Student: The target is a cupin domain-containing protein from Pseudomonadota.

Target sequence: MKVAFNAGGRVGIWECQPGGWPVVDRPDTEIAYILSGVADITDSDGIVRTISGGDMLILPPGWSGRWDVKETVRKFYAIY

Starting minibinder: GKRKKMYVFRVLPEPMEKLVKFYEELERRYKGSEKLKKYKERFRILAKHLYKYIIEEGGVDPKDEIDVEEVLESPEFRKDVEEFLRRQ

Co-folded model of the target and the binder:
Amino acid sequence: MKVAFNAGGRVGIWECQPGGWPVVDRPDTEIAYILSGVADITDSDGIVRTISGGDMLILPPGWSGRWDVKETVRKFYAIY
Amino acid sequence: GKRKKMYVFRVLPEPMEKLVKFYEELERRYKGSEKLKKYKERFRILAKHLYKYIIEEGGVDPKDEIDVEEVLESPEFRKDVEEFLRRQ
Repeated sequence: MKVAFNAGGRVGIWECQPGGWPVVDRPDTEIAYILSGVADITDSDGIVRTISGGDMLILPPGWSGRWDVKETVRKFYAIY
Repeated sequence: GKRKKMYVFRVLPEPMEKLVKFYEELERRYKGSEKLKKYKERFRILAKHLYKYIIEEGGVDPKDEIDVEEVLESPEFRKDVEEFLRRQ
């Protein structure tokens, strides 16, 4: 099963090795500041944004898409 | 329904790095405690206010680089941060 949005708490530092997973219909908002690493984030429309250190990512409620981590990502995030 | 979009924007790193270092110290000092849970709740609410300023009030063009320092120094955001940090 994919990582639950509430599994590690609503605020924290998260780290993920390369890999990919889908996101279906987020129940909440995630705001994340990327500390390091590289990932491609794909919207359900197929639009891809590559994120890396210095980027901020917002995934709103209802968002569907996928993560594809290319280089280990560390992020400081809040979910609400 | 309308498909929801992600938002990605570049931020100035220094203000965010200061905030991250502060959080890392709180986590180190208070790991596993109710006090850390309370600080995490404050960060969640501050993130909600940041979302409001960026997405709901400002409308962010995905091509624009956001000056997070300007947001972090805004009177409204600083007041919220200070009030939450003092509420204990």

All structures and outcomes here are computed predictions about the interface, not measurements.

What does K40→E/A47→R do to the binder?

Tutor: Both sit in its second helix. K40 touches target V11 and hydrogen-bonds to its backbone, while A47 rests against target Y80. The variant is predicted to weaken binding, so the start remains the working design. R47 reaches target I31, A78 and the I79 backbone, but E40 loses the hydrogen bond. Charged groups may suit this largely nonpolar patch poorly.

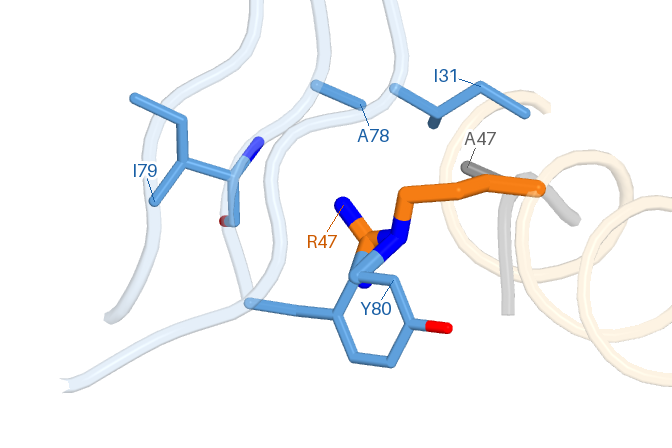
A47→R near target I31, A78, I79 and Y80, with the old side chain gray, the new one orange and target residues blue. These views use one predicted model apiece and draw its polar contacts as dashes; the text follows the consensus of the predictions, so the two can differ.

Student: How about M16→P/E24→L?

Tutor: In the first helix, M16 lies against target Y33 and M56, and E24 touches target I13 and forms a salt bridge with R74. The predicted loss is large, with no reliable bound structure. Proline may distort the helix, and leucine cannot keep the salt bridge.

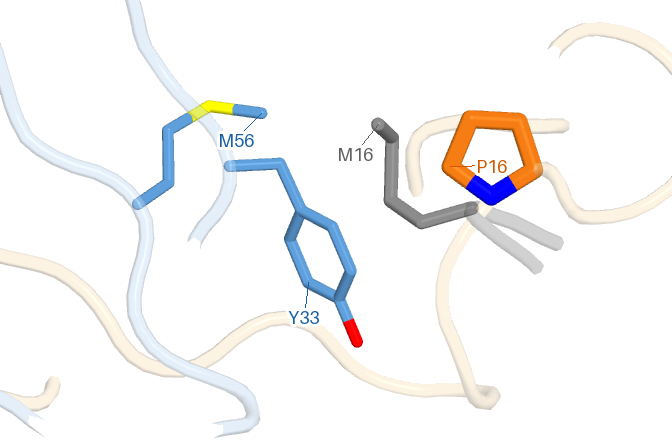
M16→P with target Y33 and M56.

Student: And K4→R/R10→A/L19→D?

Tutor: K4, in a loop, meets target G62 and W63. The binder's R10, on its strand, pairs with target D55, and L19 in the first helix touches target F76. Binding is predicted to weaken sharply, and the binder cannot be placed with confidence. Removing a salt bridge and putting a charge beside an aromatic ring are both plausible causes.

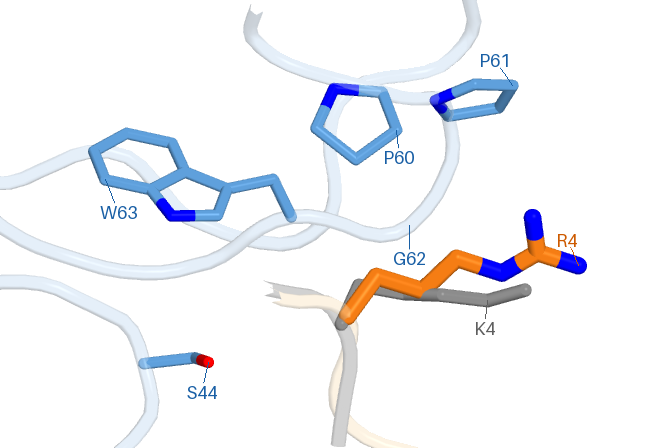
K4→R near target S44, P60, P61, G62 and W63.

Student: What happens with F9→Y/M16→R/E27→K?

Tutor: F9, on the strand, makes a backbone hydrogen bond with target M56 and covers M56 and I58. M16 touches target Y33 and M56, while E27 has no lasting contact. This is computed to be unfavorable. Y9 keeps only the backbone bond, and R16 shifts to target G54. K27 gains a salt bridge with target E15, which apparently cannot offset the lost nonpolar contacts.

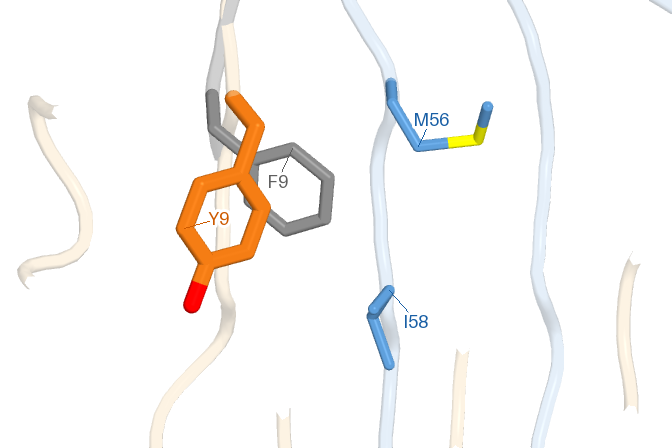
F9→Y beside target M56 and I58.

Student: What about V8→A/E24→P?

Tutor: V8, on the strand, nestles among target R49, I51 and D55, and E24 pairs with target R74. The variant is predicted to bind far more weakly, and no dependable complex emerges. Alanine fills less space and favors strands less than valine, while proline probably disrupts the first helix.

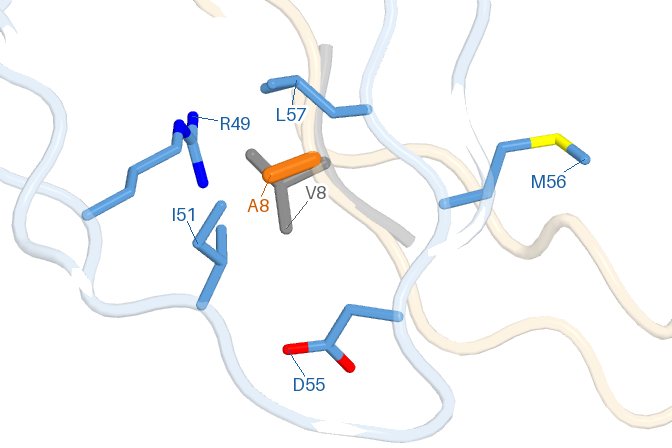
V8→A among target R49, I51, D55, M56 and L57.

Student: How does R10→Q/V11→N fare?

Tutor: The binder's R10 has its salt bridge with target D55. Its V11, just past the strand, touches target Y33 and bonds backbone to backbone with G54. The swaps are predicted to diminish binding greatly, leaving the docking uncertain. Losing both a charge pair and a nonpolar contact may loosen this end of the strand.

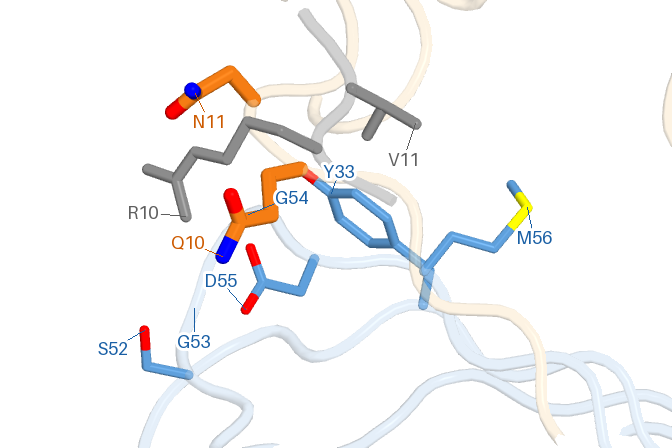
V11→N and R10→Q near target Y33, G54, D55 and M56.

Student: And Y23→K/Y51→L?

Tutor: Y23, in the first helix, spreads over target V11, G12, I13 and F76. Y51, in the second, meets target T29, I31 and I58. This is a large predicted loss, without a trustworthy binding position. Lysine probably cannot replace a broad ring on that nonpolar surface, though L51 may contribute too.

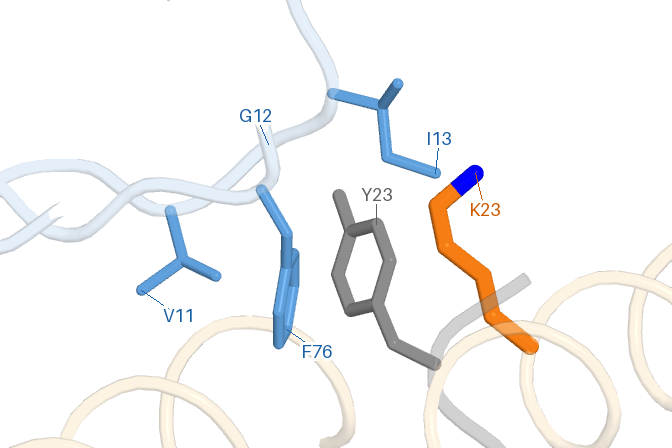
Y23→K with target V11, G12, I13 and F76.

Student: What does V8→I/R44→I do?

Tutor: V8 sits against target R49, I51 and D55. R44, in the second helix, touches target V11 and Y80 and lies close to the target's R10, another positive charge. The pair is predicted to boost binding and becomes the working design. I8 keeps the same neighbors, and I44 adds target A78. Replacing charge repulsion with nonpolar packing is a likely reason, although the swaps come together.

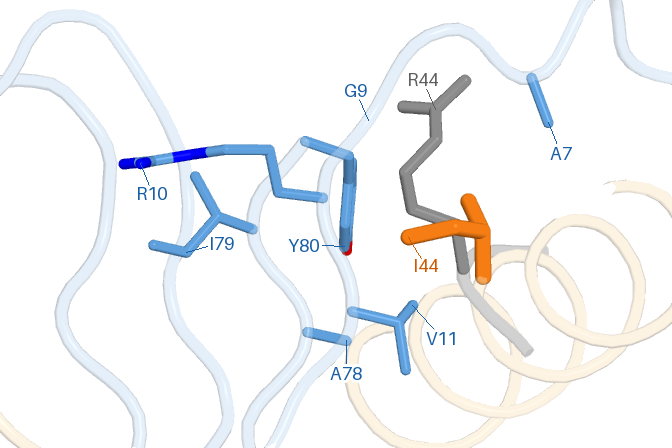
R44→I near target R10, V11, A78 and Y80.

Student: What about Y23→D/K48→W?

Tutor: Y23 covers target V11, G12, I13 and F76, now also hydrogen-bonding to the V11 backbone. K48, in the second helix, touches target Y80. The variant is computed to be strongly unfavorable. W48 still meets Y80, but D23 retains only F76. A short, charged side chain seems unable to cover the surface that tyrosine spans.

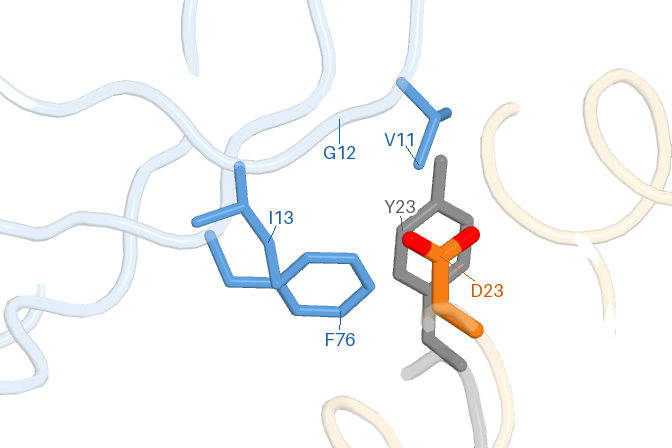
Y23→D with target V11, G12, I13 and F76.

Student: And K40→L/V60→N?

Tutor: K40 leans on target V11 and bonds to its backbone, while V60, in a loop, makes no regular contact. This is a predicted gain, and both swaps enter the working design. L40 gives up the hydrogen bond but stays against V11, and N60 has no stable partner in this structure. Leucine may simply match the nonpolar valine better, which would also fit the earlier loss with glutamate here.

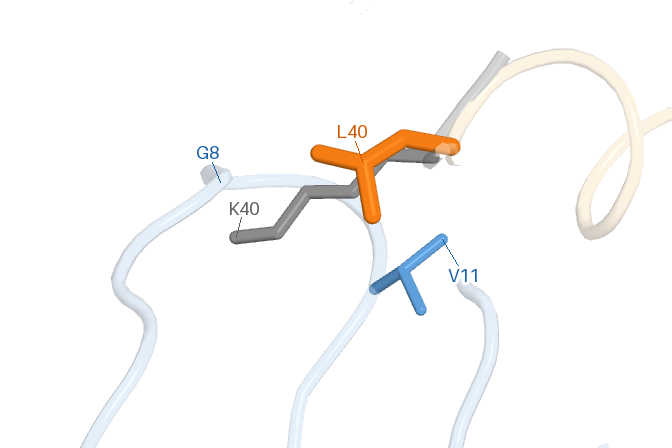
K40→L near target G8 and V11.

Student: How does K4→R/A47→I turn out?

Tutor: K4 touches target G62 and W63, with a backbone bond to S44. A47 now contacts target I31 and Y80. The variant is predicted to bind much more weakly. R4 adds target P60 and a hydrogen bond to the P61 backbone, while I47 trades Y80 for A78. These contacts don't explain so large a drop, though position 47 may have little room to spare.

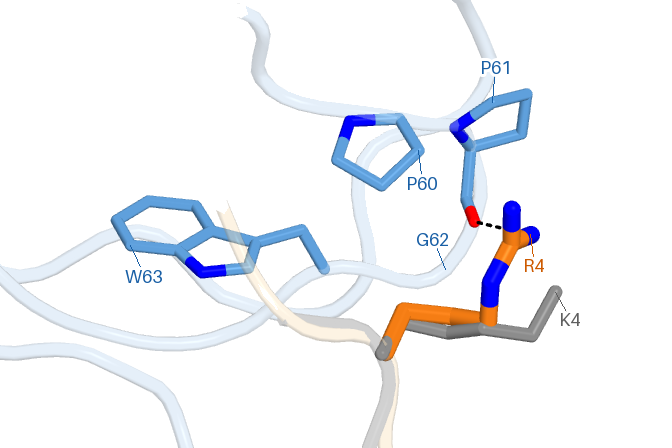
K4→R near target P60, P61, G62 and W63.

Student: What about M16→L/F43→V?

Tutor: M16 now touches target Y33 and F76, and F43, in the second helix, touches target V11 and F76. Predicted binding is essentially unchanged, so the working design stays. L16 meets Y33 and M56, and V43 keeps both partners. These positions seem to accept other nonpolar shapes.

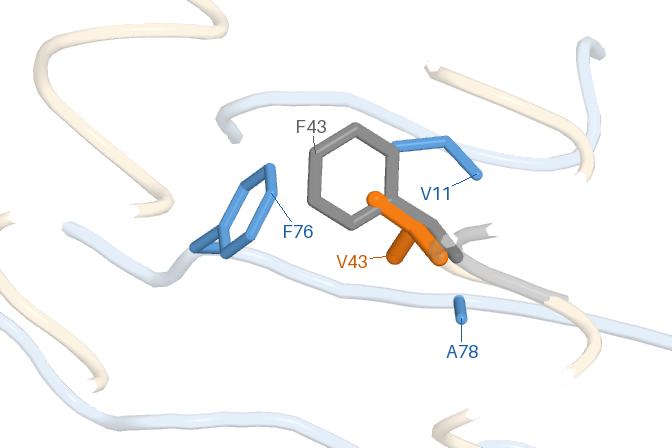
F43→V with target V11, F76 and A78.

Student: And F9→V/F43→L/P62→I?

Tutor: F9 bonds to the backbone of target M56 and lies over M56 and I58. F43 meets target V11 and F76, and P62, in a loop, has no persistent contact. Together they are predicted to strengthen binding, and all are carried forward. V9 keeps only the backbone bond, L43 keeps only V11, and I62 stays clear of the target. The contacts offer no clear explanation, though valine's preference for strands may help. Y9 loses the same packing, so that loss alone is unlikely to explain its variant's result.

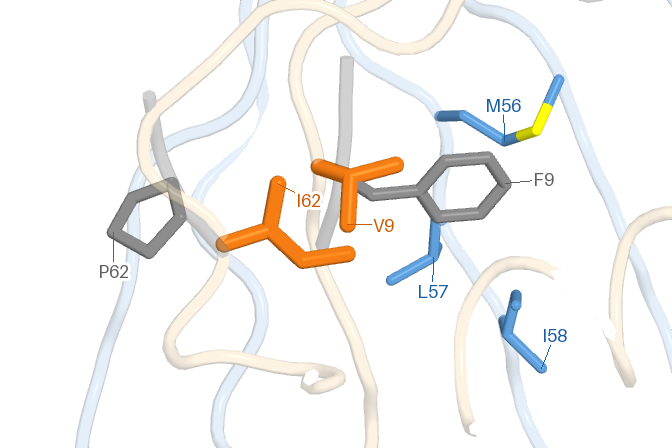
F9→V and P62→I, shown with target M56, L57 and I58.

Student: What does Y51→R/I54→G/N60→I do?

Tutor: Y51 touches target T29 and I58, and nearby I54 also rests on I58. In the current working design, N60 hydrogen-bonds to target R49. The predicted loss is large. R51 meets I31 and I58, G54 only grazes I58, and I60 loses the bond. Glycine probably both uncovers the target and destabilizes the second helix.

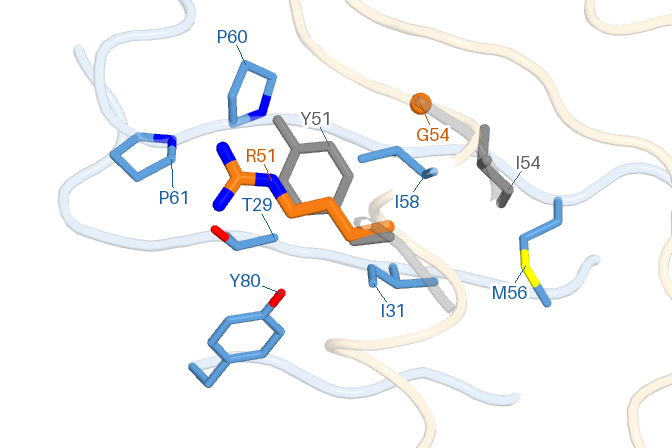
Y51→R and I54→G near target T29, I31, M56 and I58.

Student: How about R3→I/A47→P/Y51→H?

Tutor: R3, in the opening loop, lies against target S44 and D45. A47 touches target Y80, and Y51 touches target T29 and I58. This is predicted to diminish binding. I3 just brushes S44, P47 moves to A78, and H51 loses T29 but hydrogen-bonds to Y80. Binder L43 and I44 both leave target V11, suggesting that proline disturbs their helix.

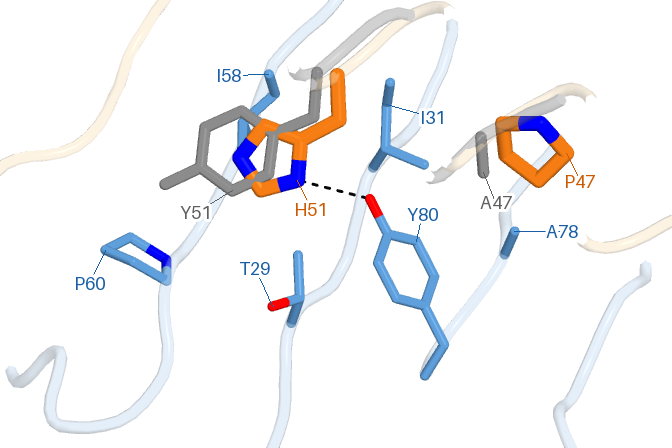
Y51→H and A47→P near target T29, I58, A78 and Y80.

Student: And I8→V/Y51→K?

Tutor: I8 contacts target R49, I51, D55 and L57, while Y51 contacts target T29 and I58. The computed effect is about neutral, and neither swap is kept. V8 loses L57, while K51 keeps both partners and hydrogen-bonds to T29. Unless the effects cancel, position 51 needs no ring, and R44→I probably supplies most of the gain it shares with V8→I.

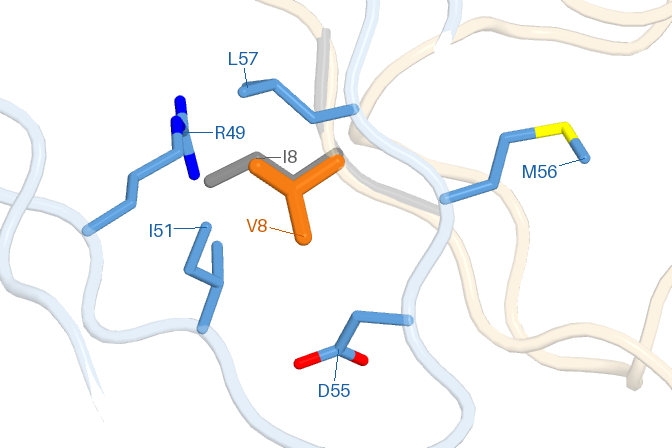
I8→V among target R49, I51, D55, M56 and L57.

Student: What happens with V11→Q/V20→K/L50→I?

Tutor: The binder's V11 touches target Y33 and M56 and bonds to the G54 backbone. V20, in the first helix, meets target L35 and F76, while L50, in the second, only skims target M56. Binding is predicted to weaken severely, and the binder's placement is unresolved. Polar side chains at 11 and 20 likely clash chemically with this hydrophobic face.

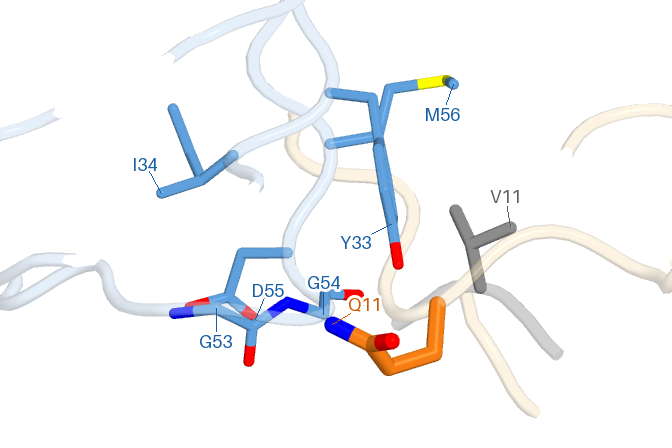
V11→Q near target Y33, G54 and M56, with the variant laid onto the earlier design's pose.

Student: What about R3→K/M6→H/N60→E?

Tutor: R3 touches target S44 and D45, and N60 bonds to target R49. M6, just before the strand, tucks among target I41, D43, R49, L57 and W63. The variant is computed to be unfavorable. H6 gains a hydrogen bond to D43 but loses W63, and K3 and E60 keep only glancing contacts. Flexible, nonpolar methionine may fit this pocket better, though the other swaps could share the cost.

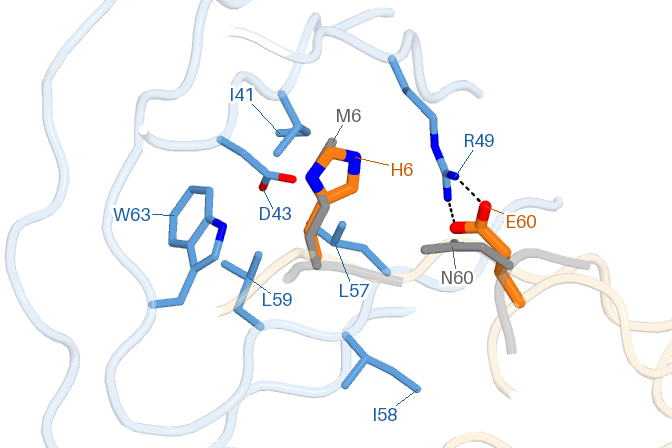
M6→H among target I41, D43, R49, L57 and W63.

Student: Which design is best overall?

Tutor: The one carrying V8→I/F9→V/K40→L/F43→L/R44→I/V60→N/P62→I. It is predicted to bind far more tightly than the start, and its interface is modelled with confidence.

Final sequence: GKRKKMYIVRVLPEPMEKLVKFYEELERRYKGSEKLKKYLERLIILAKHLYKYIIEEGGNDIKDEIDVEEVLESPEFRKDVEEFLRRQ

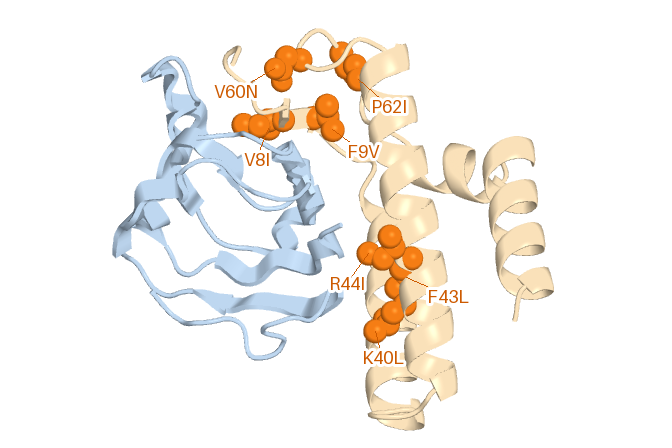
The whole final complex, with the target pale blue, the binder pale orange and side chains that differ from the start as orange spheres.

Student: So what does this target want from a binder?

Tutor: The predictions favor a strand paired with the target's strand, beside helices that cover its hydrophobic face. Binder positions 7, 9 and 11 make backbone bonds to target I58, M56 and G54. Along that stretch, the favored side chains are methionine at 6, valine or isoleucine at 8, valine at 9 and 11, and arginine at 10 facing target D55.

In the first helix, the predictions favor nonpolar residues at 16, 19 and 20 around target Y33, L35 and F76, with tyrosine spanning the surface at 23. In the second, they favor aliphatic residues at 40, 43 and 44 around target V11, a small alanine at 47, and isoleucine at 54 against target I58. Position 51 appears to accept tyrosine or lysine.

They disfavor proline or glycine within the helices, polar or charged replacements at 11, 16, 19, 20 and 23, and probably a positive charge facing the target's R10. Since every variant combines swaps, these preferences are inferences, and extra contacts alone do not guarantee a predicted gain.